# Mutating a minibinder against a DUF4183 domain-containing protein

The target was a DUF4183 domain-containing protein: MGIQAFTKSGNTVKFVAASTPPAPVQAVSTTLGGNQYRIINAGSYTVFLGYGATAADATTNAVVVSSSGGAFPLLAGTDEILTFVPNAYFTGVTSTNTSDIYITPGDGL

The starting binder was: SMKELIQLIINLIALYVSLIRLKIKYIILKIMLKLHQASGEDDSDYEEELKYNIRMVKQFIRMTRNAIKSLKREIIKKIREMMQ

Nothing was measured at the bench, so all structures and effects on binding here are predictions.

## F60Y

The predicted call on F60Y was enhanced binding. On binder helix 2, tyrosine lay against target T83 just as phenylalanine had, while binder N11 picked up a packing contact with target N87. The added hydroxyl showed no hydrogen bond, so the contacts did not clearly explain the gain. This variant became the running best.

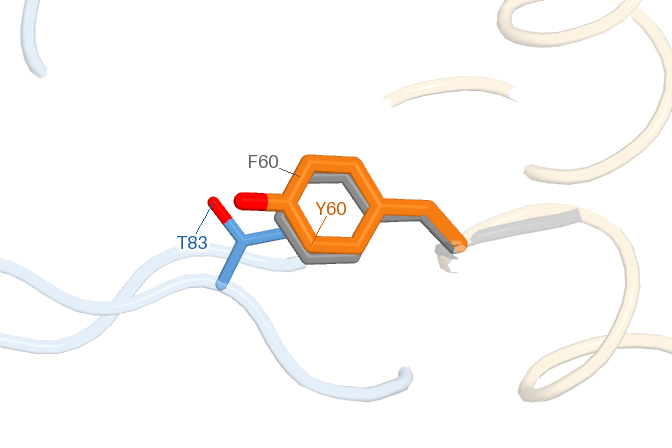
F60Y beside target T83, with the old side chain in gray, the new one in orange and target residues in blue. Here and below, any dashes link polar atoms that lie close in one sampled model; the description keeps to bonds found in a majority of the models.

## M63N

In summary, M63N was a predicted setback. The methionine on helix 2 had reached target Y51, F84 and V85, whereas asparagine kept only F84. Binder S18 also lost its hydrogen bond to target N35. A short, polar amide probably made a poor cover for this hydrophobic patch.

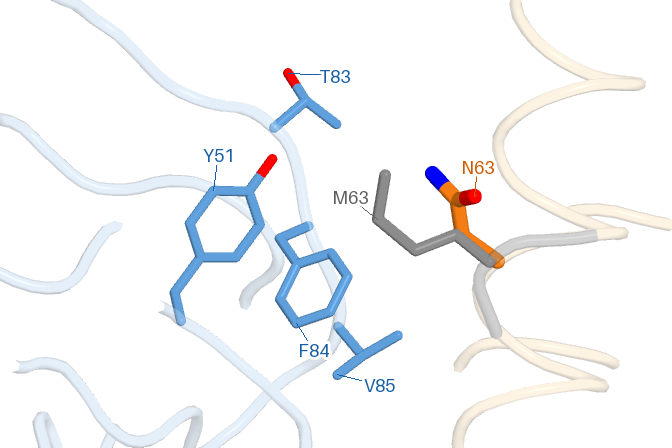
M63N with target Y51, T83, F84 and V85.

## I13W and A67W

Following I13W and A67W, the binder was expected to bind far less tightly, and it could no longer be placed reliably on the target. Binder I13 had only grazed target L32, while A67 had sat against target V85. An indole may not have fitted where a methyl group had been, but neither mutation was tested alone.

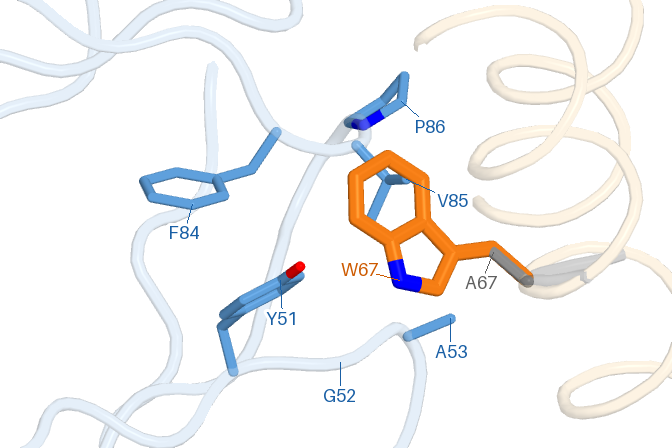
A67W laid onto the earlier design's pose, near target Y51, A53, F84, V85 and P86.

## K58R and S70E

What K58R and S70E produced was much weaker predicted binding, with no dependable bound arrangement. Binder K58 had made no lasting target contact, but S70 had hydrogen-bonded to target D57. Putting glutamate beside that aspartate could have caused charge repulsion, making S70E the likelier, though unproven, cause.

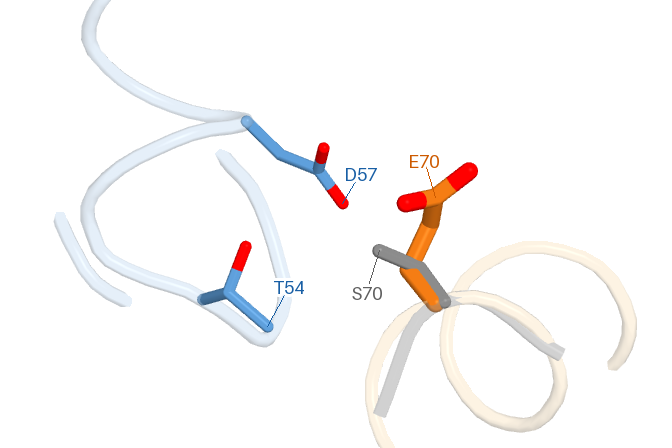
S70E laid onto the earlier design's pose, beside target T54 and D57.

## S70V

For S70V, the predicted call was sharply reduced binding, and the binder's placement became uncertain. Valine has no hydroxyl to replace serine's hydrogen bond to target D57. Neither valine nor a charged glutamate can donate that bond, and both are larger, which suggested a need for a small donor here.

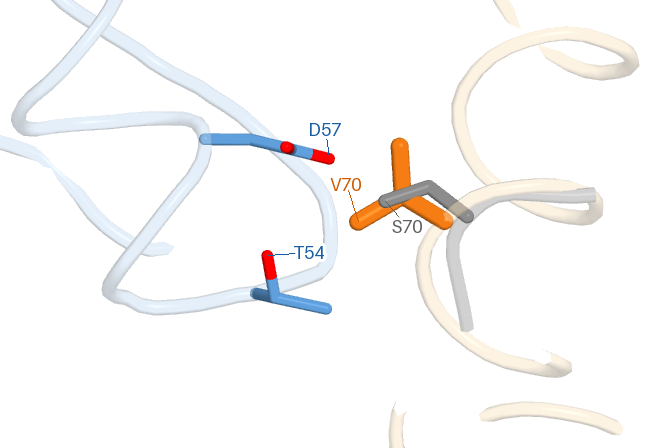
S70V laid onto the earlier design's pose, beside target T54 and D57.

## A14L and R21K

A14L with R21K amounted to a large predicted setback, leaving no trustworthy complex. On binder helix 1, A14 had nestled against target P86, and R21 had hydrogen-bonded to the backbone of target L32. Leucine may have crowded the proline, or lysine may have lacked arginine's reach and bonding geometry. The pair could not separate these explanations.

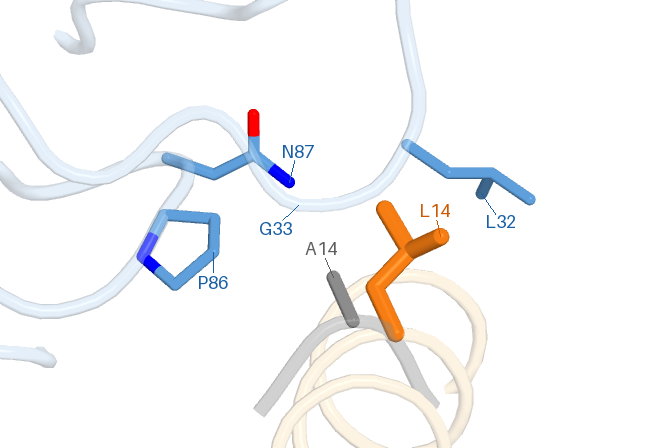
A14L with target L32, G33, P86 and N87.

## Y60F and L71G

After Y60F and L71G, the binder was expected to hold the target far less tightly, and no convincing binding mode emerged. Y60F merely restored the starting residue beside target T83, so suspicion fell on L71G. Binder L71 had only brushed target A53 and T54, but glycine removes the whole side chain and may also have destabilized helix 2.

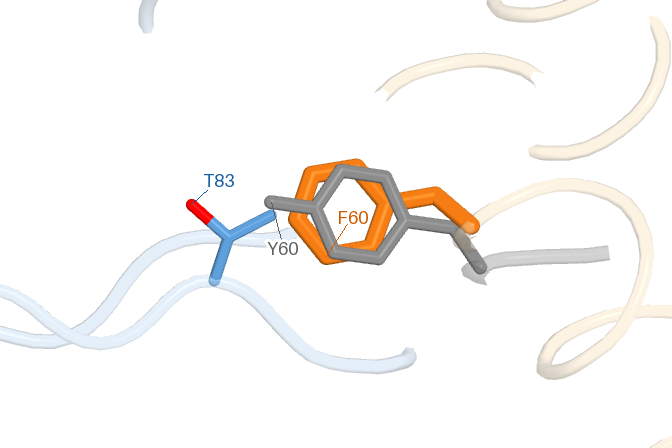
Y60F beside target T83.

## L15W

L15W produced much weaker modelled binding. Tryptophan kept leucine's contacts with target V85 and P86, reached A53 and hydrogen-bonded to the P86 backbone. Binder R21 also gained a salt bridge to target D107, and binder K25 met target L109.

However, binder M63 came away from target Y51 and V85, and binder N11 lost its packing against target N87. The bulky ring probably made its new contacts at the expense of the surrounding fit.

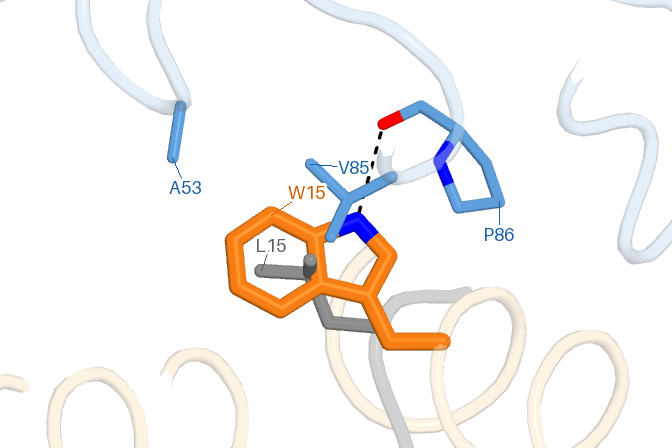
L15W with target A53, V85 and P86.

## E74T

The computed verdict on E74T was greatly reduced binding, without a reliable docked position. The glutamate on helix 2 had rested against target T54, with no salt bridge to lose. Threonine is shorter and less suited to a helix, which may have mattered, although this contact hardly explained so large a drop.

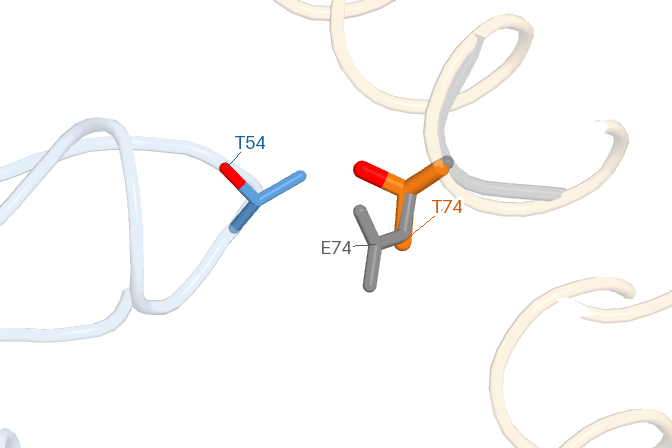
E74T laid onto the earlier design's pose, beside target T54.

## I13L and R21Y

Taken together, I13L and R21Y were a predicted setback. Leucine sat more firmly against target L32 than isoleucine had, but tyrosine lost arginine's hydrogen bond to the L32 backbone and found no stable partner. The binder also lost the S18 hydrogen bond to target N35, and packing from N11 and M63 to target N87 and V85, respectively. Losing arginine's grip on the loop plausibly outweighed the added hydrophobic contact.

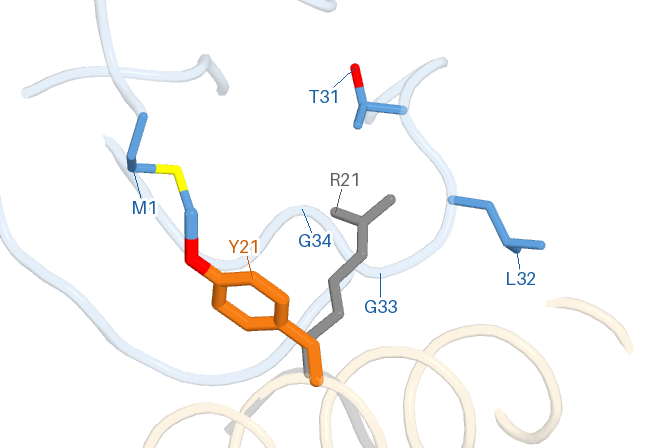
R21Y near target T31, L32, G33 and G34.

## A67T

With A67T, the binder was predicted to bind much less tightly. Threonine still touched target V85, but the binder shifted. Its K25 reached target L109, while its M63 left target Y51 and V85 and its N11 lost packing against target N87. Along with the A67W variant, this suggested room for little more than a methyl group.

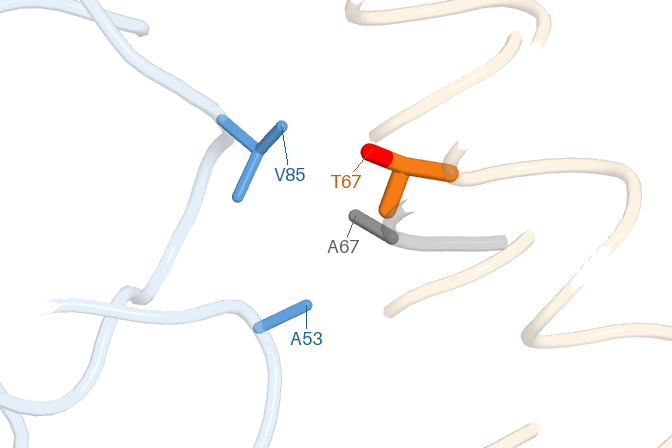
A67T with target A53 and V85.

## A14M and V17W

What came of A14M and V17W was far weaker computed binding, with the complex left unresolved. Binder A14 had fitted against target P86, and V17 against target L32 and G33. Enlarging both side chains probably held helix 1 away from these loops, though either mutation could have been responsible.

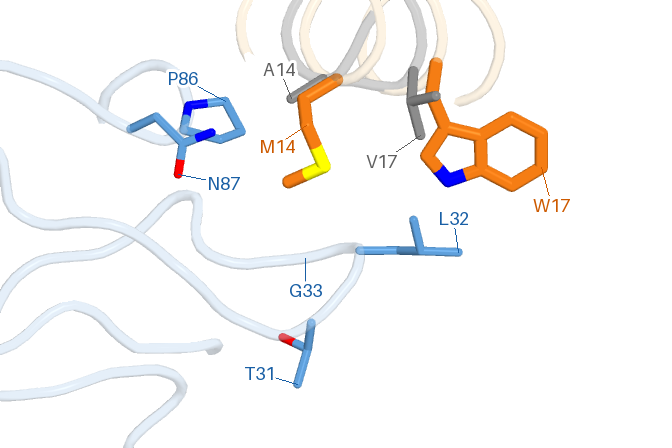
A14M and V17W with target T31, L32, G33, P86 and N87.

## L15V and K69R

The prediction for L15V with K69R was enhanced binding. Valine retained the contacts with target V85 and P86, while binder position 69 had no consistent target partner before or after. Binder Q7 now met target Q26, and binder N11 gained hydrogen bonds to target Q26 and Y89. In exchange, binder S18 lost its bond to target N35, and M63 its contacts with target Y51 and V85.

The smaller valine may have let the start of helix 1 settle closer, but its effect was not isolated from K69R. Both mutations joined F60Y in the running best.

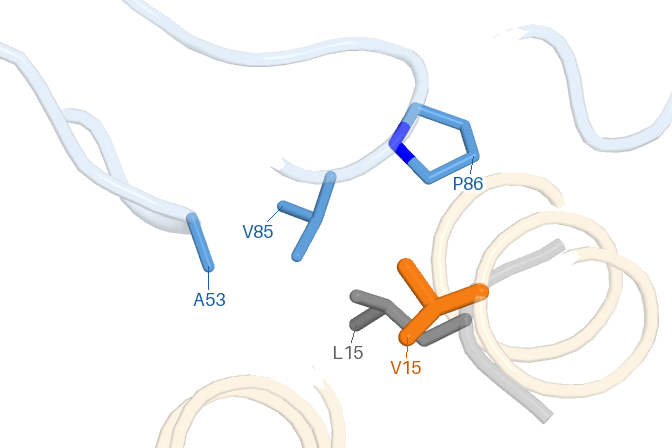
L15V with target A53, V85 and P86.

## Y60N

Y60N came out as a roughly neutral change in predicted binding. Asparagine only skimmed target T83, where tyrosine had made fuller contact, so an aromatic ring seemed dispensable in this background. The running best kept Y60.

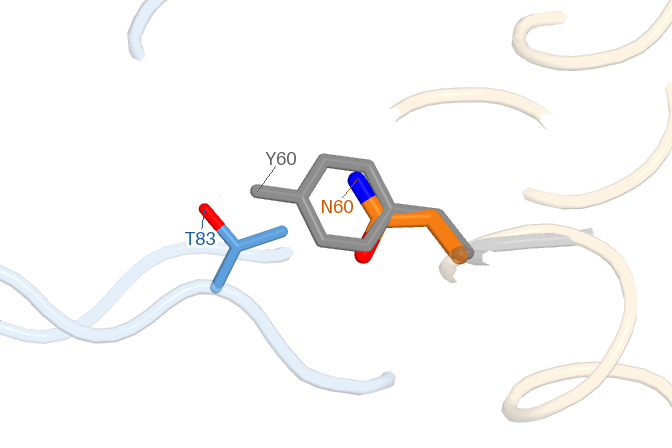
Y60N beside target T83.

## Y60F

Following Y60F alone, the binder was expected to bind about as tightly as the running best. Both rings lay against target T83. Tyrosine's earlier advantage therefore did not reappear alongside L15V and K69R, a difference this contact did not explain. Y60 stayed.

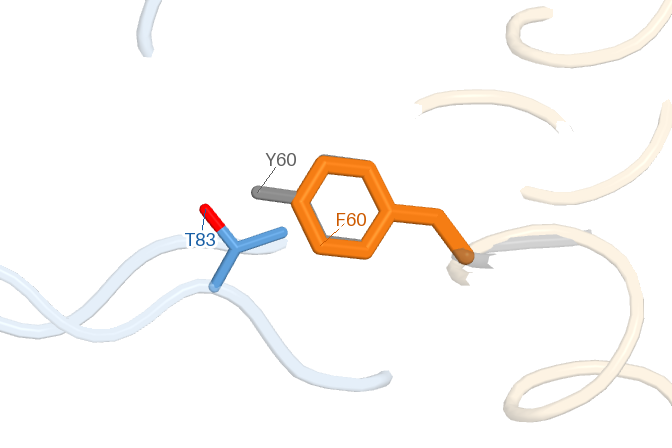
Y60F next to target T83.

## V15M and V17Y

V15M and V17Y yielded weaker predicted binding. Methionine kept target V85 but traded P86 for A53, while tyrosine kept target L32 and lost G33. Binder Q7 and L71 also parted from target Q26 and A53, respectively. The larger side chains probably disturbed the seating of helix 1, although their separate effects remained unknown.

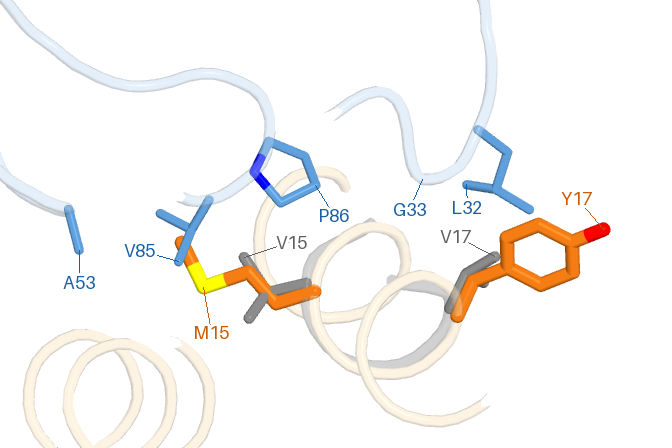
V15M and V17Y with target L32, G33, A53, V85 and P86.

## The final design and what the target wants

The best design carried L15V, F60Y and K69R, and was predicted to bind far better than the start, with a confidently modelled interface.

Its sequence was: SMKELIQLIINLIAVYVSLIRLKIKYIILKIMLKLHQASGEDDSDYEEELKYNIRMVKQYIRMTRNAIRSLKREIIKKIREMMQ

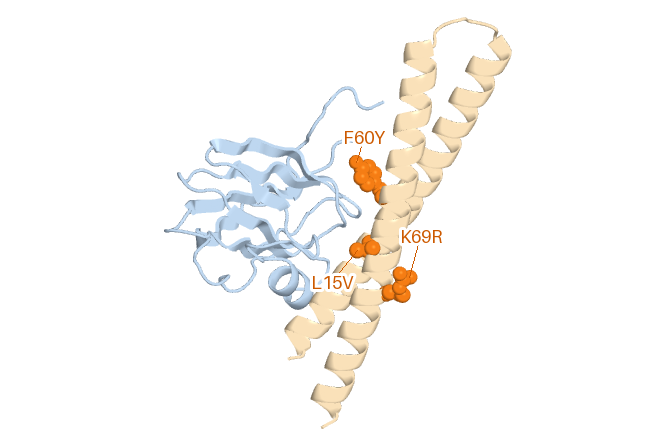
The final complex, with the target in pale blue, the binder in pale orange and side chains that differ from the start as orange spheres.

The predictions favored compact hydrophobic side chains against target V85 and P86: alanine at binder positions 14 and 67, and valine at 15. Binder T64 also touched V85, and the longer, nonpolar M63 covered target F84. Binder V17 lay against target L32 and G33, with S18 meeting G33 and P86. Position 60, beside target T83, was more forgiving, accepting tyrosine, phenylalanine or asparagine in the final background.

Around that core, the predictions favored well-placed polar groups. The amide of binder N11 hydrogen-bonded to target Q26, N87 and Y89. Binder R21 ended up bonded to the backbone of target G33 and salt-bridged to D107, and the small hydroxyl of binder S70 paired with target D57. Further along helix 2, L71 and E74 rested against target A53 and T54, respectively.

Single mutations argued, in the models, against tryptophan at binder position 15, asparagine at 63, valine at 70, and threonine at 67 or 74. Paired mutations gave less certain warnings against bulk at 14 or 17, replacing R21, a negative charge at 70 and glycine at 71. Overall, the predictions favored a close fit with small side chains over extra contacts from large ones.